# Designing a minibinder for a putative pre-16S rRNA nuclease

The target is a putative pre-16S rRNA nuclease from Candidatus Paracaedibacteraceae.

Target sequence: MPLISKEEFFALKLKRKRVLGLDVGNKTVGIAVSDASWLIASPLKLLKRANLTADIKALLSVYKDYNACCCVVGLPMNMNGTEGPQAGVVRSFIGFLLKQEDVPVFLWDERLSTVAVTRTLLEADLSRKRRAEVVDKMAATYILQGSLDLCSTHERQILKD

Starting binder sequence: NEEEEEEELEETFRIIEEDLRRNYRGSPGYKKVMRALRRLKRRGQRKAMIQLYQLFKVLASSQ

Co-folded model of the target and the binder:
């Protein structure tokens, strides 16, 4: 099954491969990549969308070049827990990807990422205007880092048990 | 445990430092960001180190 559960995602860490994080929009796909130990998400590129076939080909090229084992894809959510208006764009992209390749995809709730960045920016002495610009450019990185942090939290809980 | 947390902190810093040294040494703000990262490392603030690194990379790639 190409959409994977949280538990299936955690199990992929044993492969010691990288993870891609994706922020799928109408005009671009933001791509982030992890290290092989799943500690750090790094911004990688902003892919300009052309059409679904070209977009998927470009994504799969990155996936192979970085020896990735799965994609974490952000899913826009309204605050009440329903899917946001951009969720259809995301699901259409994923649907086309999965028709082409059996890539494991883990969906990530995008509501979870903003507060820690604000704190970090204040410590880095950045202006409020600059913070807004950075948040807009870092979406894929935040999505990916959140999923890596979830995996680390799970591992610590297993050790306590 | 404390040893595992310290090892994770050290490895996080090593990955960040190597990437910045190899790829961004000539970039504006490199020395300032490295000083801030070392300060965060001394305070054991691994997540803040990662966030500052991510921020720097986005800013350094923006034109």
């Amino acid at each position: 099954m190409p959409l994977i559960s949280k538990e299936e995602f955690f199990a992929l860490k044993l492969k010691r491969k990288r993870v891609l994080g994706l922020d799928v929009g109408n005009k671009t796909v933001g791509i982030a990549v992890s290290d092989a130990s799943w500690l750090i998400a790094s911004p990688l590129k902003l892919l300009k969308r052309a059409n679904l076939t070209a977009d998927i080909k470009a994504l799969l090229s990155v996936y192979k070049d970085y020896n990735a084992c799965c994609c974490v894809v952000g899913l826009p959510m309204n605050m009440n827990g329903t899917e946001g208006p951009q969720a259809g764009v995301v699901r259409s992209f994923i649907g086309f990807l999965l028709k082409q390749e059996d890539v494991p995809v883990f969906l990530w709730d995008e509501r979870l990422s903003t507060v820690a960045v604000t704190r970090t920016l204040l410590e880095a002495d950045l202006s409020r205007k600059r913070r807004a610009e950075v948040v807009d450019k870092m979406a894929a990185t935040y999505i990916l880092q959140g999923s890596l942090d979830l995996c680390s939290t799970h591992e610590r809980q297993i050790l306590k048990d | 445990n404390e040893e595992e947390e310290e090892e994770e902190l050290e490895e996080t810093f090593r990955i960040i430092e190597e990437d910045l040294r190899r790829n961004y040494r000539g970039s504006p703000g490199y020395k300032k960001v490295m000083r801030a990262l070392r300060r965060l490392k001394r305070r054991g603030q691994r997540k803040a180190m990662i966030q500052l690194y991510q921020l720097f990379k986005v800013l350094a790639s923006s034109q």

All structures and outcomes described here are computational predictions, not measurements.

## Step 1: I15L

The binder's I15, in helix 1, rests against the target's D35 and I40. Changing it to leucine is predicted to be harmless but no help, so the starting design remains the running best. Leucine touches the same residues, which suggests that either branched hydrophobic shape fits.

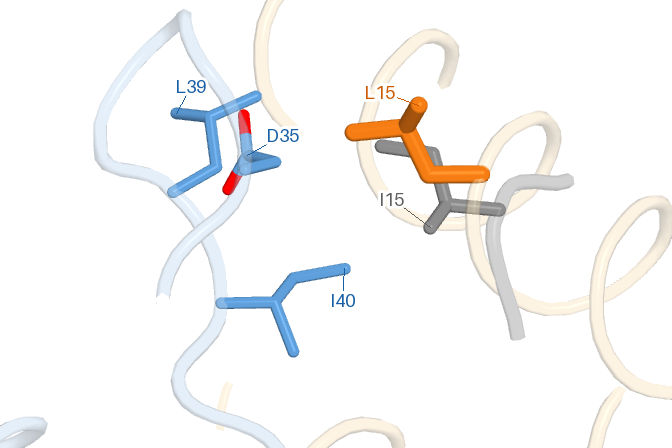
I15L beside target D35, L39 and I40, with the old side chain in gray, the new one in orange and target residues in blue. In every panel, a dashed line is a polar contact in that particular model; only those that persist from model to model count as bonds in the text.

## Step 2: E8W

In the same helix, E8 lies against the target's L39. Tryptophan here is predicted to diminish binding and is dropped. The large ring keeps that contact and reaches the target's S152 and R156, while binder K57 gains target S42 and binder Q54 loses target M138. Accommodating the ring may shift the binder enough to outweigh the added contacts.

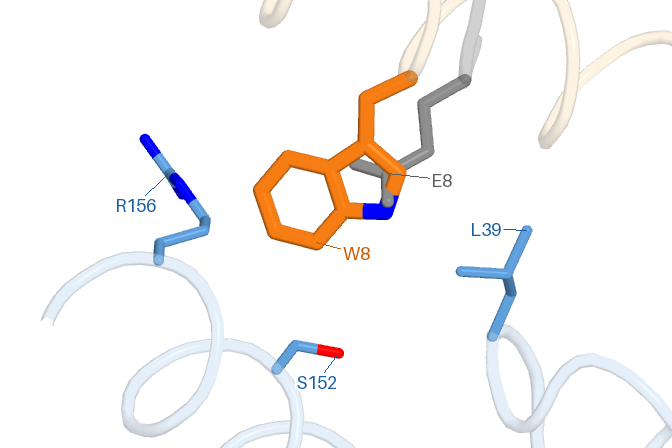
E8W with the target's L39, S152 and R156.

## Step 3: L52F/Q54H

In binder helix 3, L52 only grazes the target's T120. Binder Q54 hydrogen-bonds to target Q145 and the backbone of A41, and sits against M138 and T141.

The pair is predicted to be harmful and is not kept. The binder can no longer be placed reliably, so its new contacts are unknown. Histidine may be unable to reproduce glutamine's hydrogen bonds, though the phenylalanine could also be responsible.

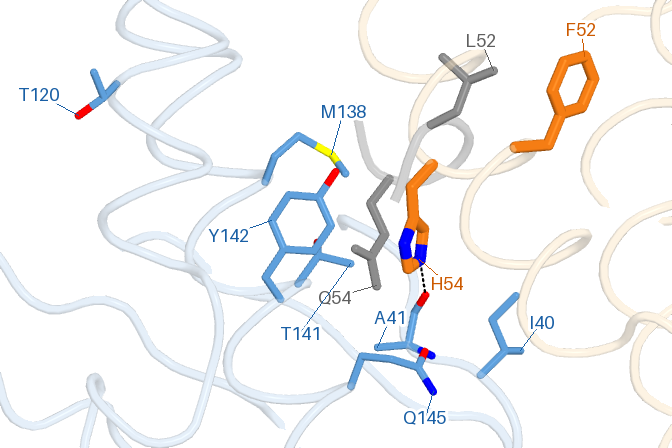
L52F/Q54H with the target's I40, A41, T120, M138, T141, Y142 and Q145.

## Step 4: E4F/Q51P

Near the start of helix 1, binder E4 brushes the target's L159, while Q51 in helix 3 touches and hydrogen-bonds to target T120. Predicted binding is about the same after both substitutions, and the running best stands.

F4 settles against the target's R156 and L159, and binder I50 picks up target Q145, but proline gives up the hydrogen bond and most of the contact with T120. A gain at one site may cancel a loss at the other.

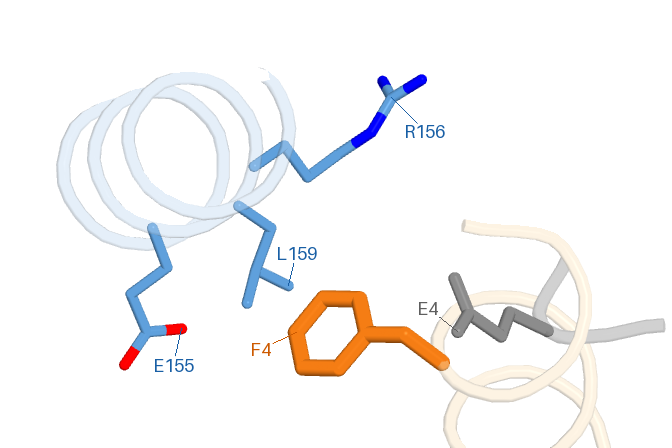
E4F with the target's E155, R156 and L159.

## Step 5: T12S

T12, in binder helix 1, sits against the target's I40. Serine is predicted to boost binding, and this design becomes the running best. S12 still touches I40, so the contacts alone do not explain the gain. The space may be tight enough that removing threonine's methyl group lets the helix sit more comfortably.

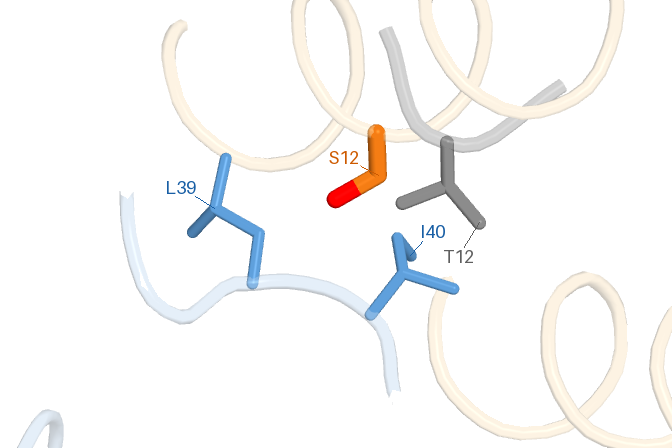
T12S near the target's L39 and I40.

## Step 6: S12M

The binder's new S12, next to target I40, now becomes methionine. This is predicted to diminish binding sharply, so serine stays.

Methionine reaches both L39 and I40 on the target, but binder I50 loses I40. Binder R46 also loses its hydrogen bond to the backbone of target L39 and ends up near target R156, another positive charge. The long side chain probably acts as a wedge, displacing helix 3.

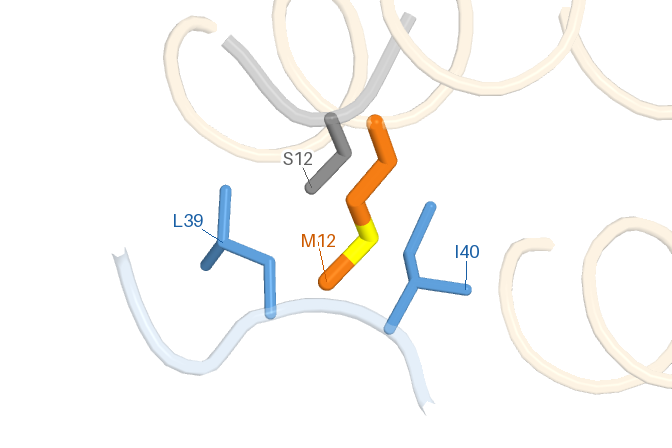
S12M near the target's L39 and I40.

## Step 7: K41F/A48P

Neither K41 in binder helix 2 nor A48 in helix 3 makes a lasting contact with the target. Together, the substitutions are predicted to be helpful, and both join the running best.

The new residues also stay off the target, although binder E4 now rests against target L159. The contacts offer little explanation. An indirect effect on the arrangement of the helices is possible, and neither substitution can be credited alone.

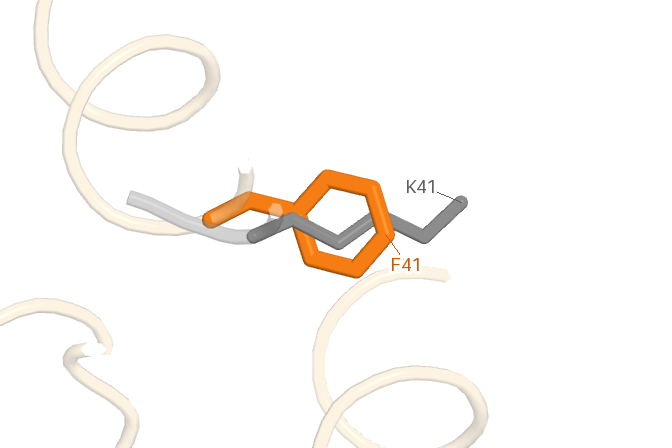
K41F, with no target residue near enough to be drawn.

## Step 8: E4F

Binder E4, now in contact with the target's L159, changes to phenylalanine on its own. The substitution is predicted to boost binding and is carried forward.

The ring lies across the target's E155, R156 and L159, where leucine and the carbon stems of the charged side chains can offer a nonpolar surface. Binder E5 gains a salt bridge to target R156, and binder E8 a hydrogen bond to target S152, as though the ring anchors this end of the helix. Q51P may have masked this benefit in step 4, though the rest of the binder has also changed since then.

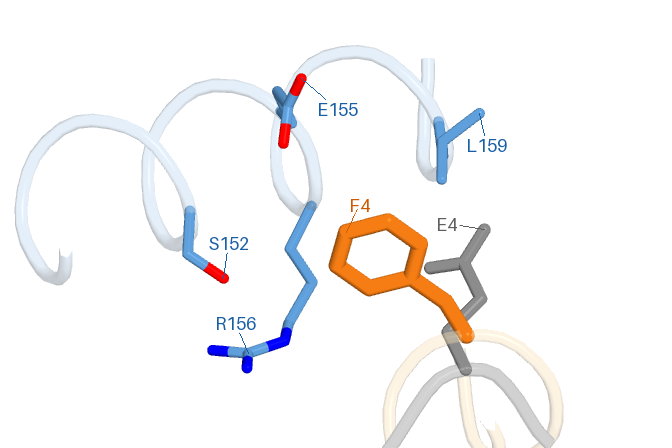
E4F with the target's S152, E155, R156 and L159.

## Step 9: F4Y/E5D

Binder F4 covers the target's E155, R156 and L159, and its neighbor E5 pairs with R156. Though chemically conservative, the two substitutions are predicted to be harmful together and are discarded.

Y4 only skims R156, D5 has no stable contact, and binder E8 loses its hydrogen bond to target S152. Tyrosine's hydroxyl may fit poorly, aspartate may be too short for the salt bridge, or both.

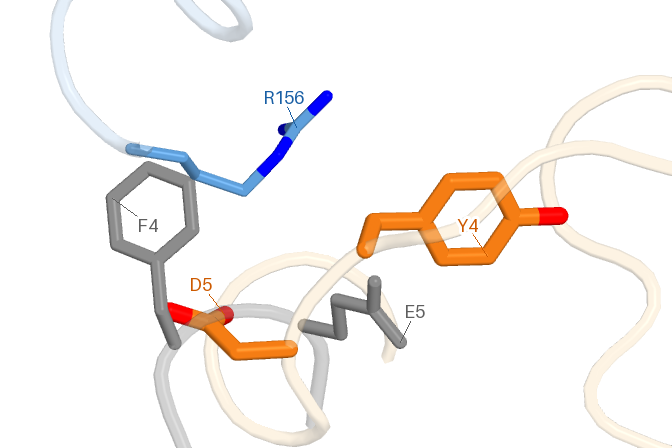
F4Y/E5D near target R156, with the old binder overlaid on the new pose.

## Step 10: K31R

K31, in binder helix 2, has no regular partner on the target. Arginine is predicted to be harmless, with no gain that would change the running best. It keeps the positive charge and likewise stays out of the interface, which probably explains the result.

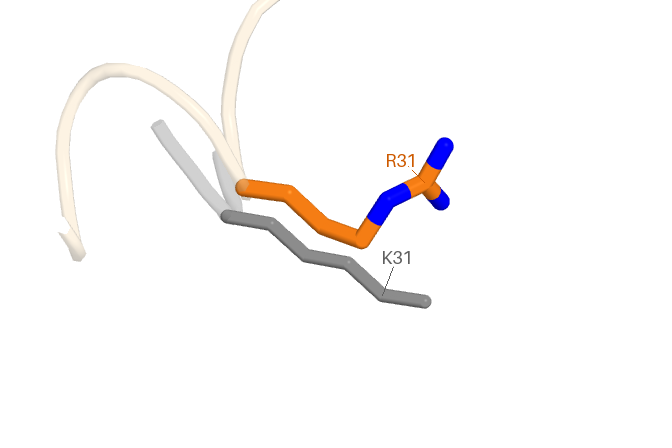
K31R, with no target residue close enough to show.

## Step 11: S12H

Histidine replaces the binder's S12, which touches target I40. The change is predicted to be very harmful and is rejected. No dependable bound arrangement emerges, so there are no new contacts to inspect. As with methionine, the likely problem is too much bulk for the space.

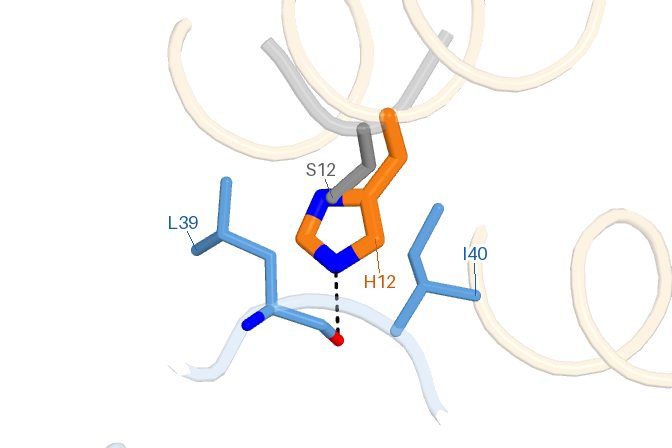
S12H near the target's L39 and I40.

## Step 12: K57I

In binder helix 3, K57 leans on the target's P43. Isoleucine leaves predicted binding essentially unchanged, so lysine stays. I57 also meets P43, while binder S12 loses touch with target I40. The proline seems to need only a hydrocarbon surface, which either side chain can supply.

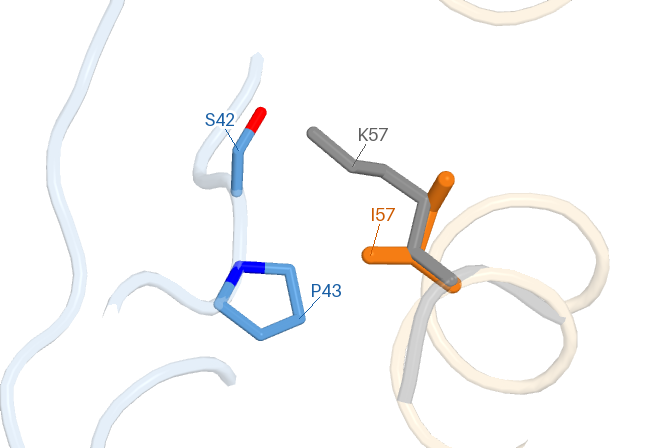
K57I beside the target's S42 and P43.

## Step 13: S12T

Binder S12, against target I40, reverts to the original threonine. This is predicted to diminish binding, and serine is retained. Threonine touches the same residue, so the contacts again reveal no cause. Still, the result mirrors step 5, and every variant at this position fits the idea that even one extra methyl group crowds the site.

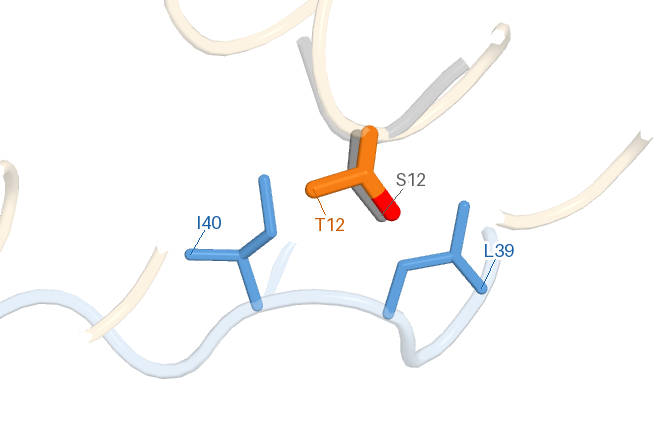
S12T near the target's L39 and I40.

## Step 14: I15L/L37A

Binder I15 contacts the target's D35 and I40, while L37 in binder helix 2 has no persistent target contact. The combination is predicted to be helpful and becomes the running best.

L15 keeps its partners and adds target L39, A37 stays off the target, and binder Y53 loses a hydrogen bond to target S42. Since I15L alone made little difference in step 1, the gain may come from L37A or from leucine fitting better in the altered binder.

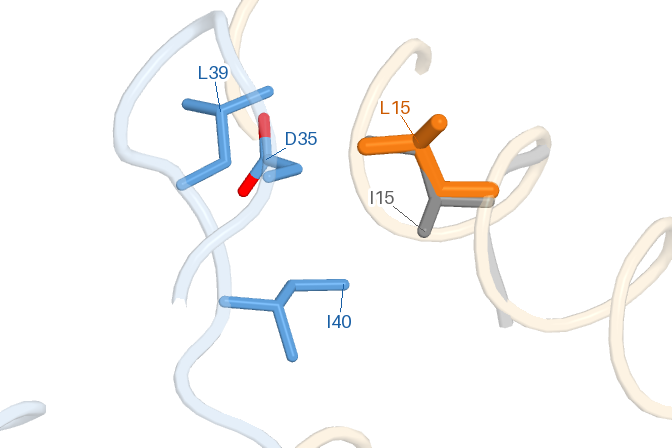
I15L beside the target's D35, L39 and I40.

## Step 15: E7I/E11K

In binder helix 1, E7 does not consistently reach the target, while E11 lies against target L39. Replacing both glutamates is predicted to be harmless but brings no advantage, so neither change is kept. I7 remains out of the interface, and K11 still meets L39. That contact survives a charge reversal, so it probably depends on the side chain's carbon stem.

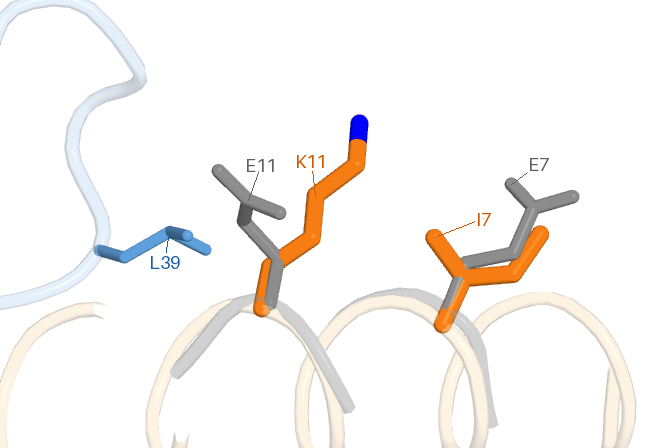
E7I/E11K with the target's L39.

## Step 16: F4N

The binder's F4, spread over target E155, R156 and L159, becomes asparagine. The substitution is predicted to diminish binding, and phenylalanine stays. N4 makes only glancing contact with L159, and the hydrogen bond from binder E8 to target S152 disappears. A small polar amide apparently cannot replace the ring's broad nonpolar face.

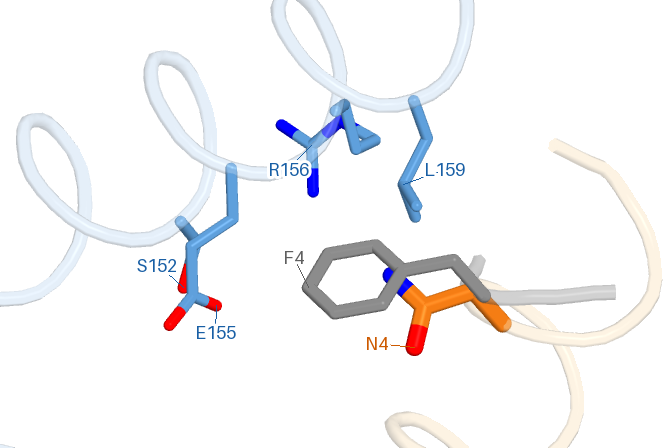
F4N with the target's S152, E155, R156 and L159.

## Step 17: P28K

P28 sits in a binder loop, with no sustained target contact. Lysine is predicted to be neutral for binding and is not adopted. It finds no partner on the target either, so this position probably matters little to the interface.

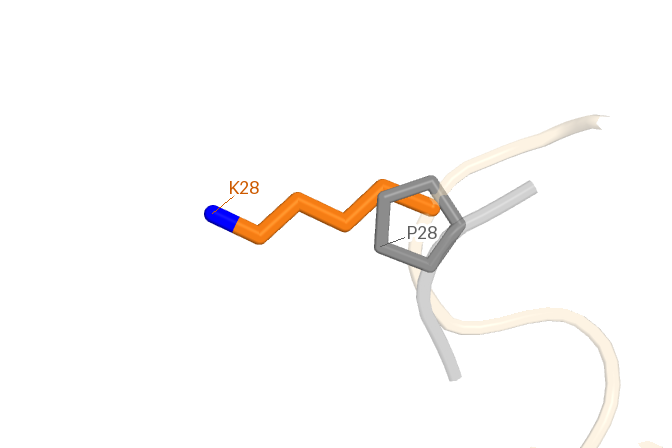
P28K, with no target residue within drawing range.

## The final design

The overall best is the design from step 14, carrying E4F/T12S/I15L/L37A/K41F/A48P. It is predicted to bind far better than the starting design, and its interface is modelled with confidence.

Final binder sequence: NEEFEEEELEESFRLIEEDLRRNYRGSPGYKKVMRAARRLFRRGQRKPMIQLYQLFKVLASSQ

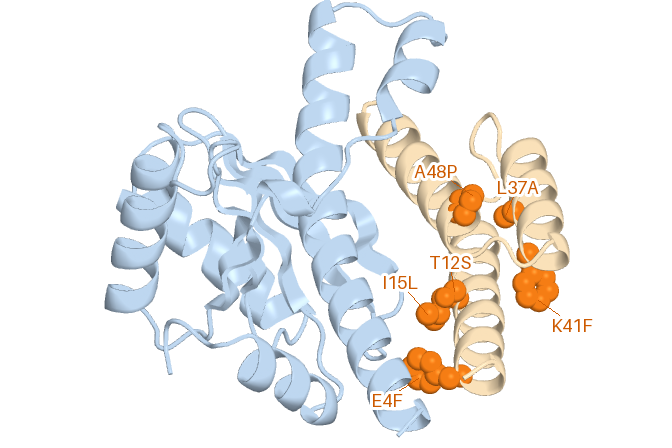
The final complex, with the target in pale blue, the binder in pale orange and side chains that differ from the start as orange spheres.

## What this target wants from a binder

The predictions favor a close fit around the target's hydrophobic L39 and I40. Binder S12, L15, I16, I50 and Y53 surround I40, while E8, E11 and L15 cover L39 and R46 hydrogen-bonds to its backbone. Position 12 does best when small: serine is preferred to threonine, and methionine and histidine are strongly disfavored.

Along the target helix bearing S152, E155, R156 and L159, the predictions favor phenylalanine at binder position 4. Glutamates at positions 5 and 8 accompany it, supplying a salt bridge and a hydrogen bond.

In binder helix 3, the favored design keeps Q54 hydrogen-bonded to target A41 and Q145. Binder K47 pairs with target D149, and binder V58 nestles among target P43, V134, K137 and M138, although neither binder position was varied. Binder positions 7, 11, 28, 31 and 57 tolerate the substitutions tried.

Above all, the predictions argue against bulk at position 12. They also disfavor tryptophan at 8, asparagine at 4, and the pairs F4Y/E5D and L52F/Q54H. A larger side chain can touch more of this target and still lower predicted binding, so the contacts it disturbs elsewhere deserve as much attention as those it adds.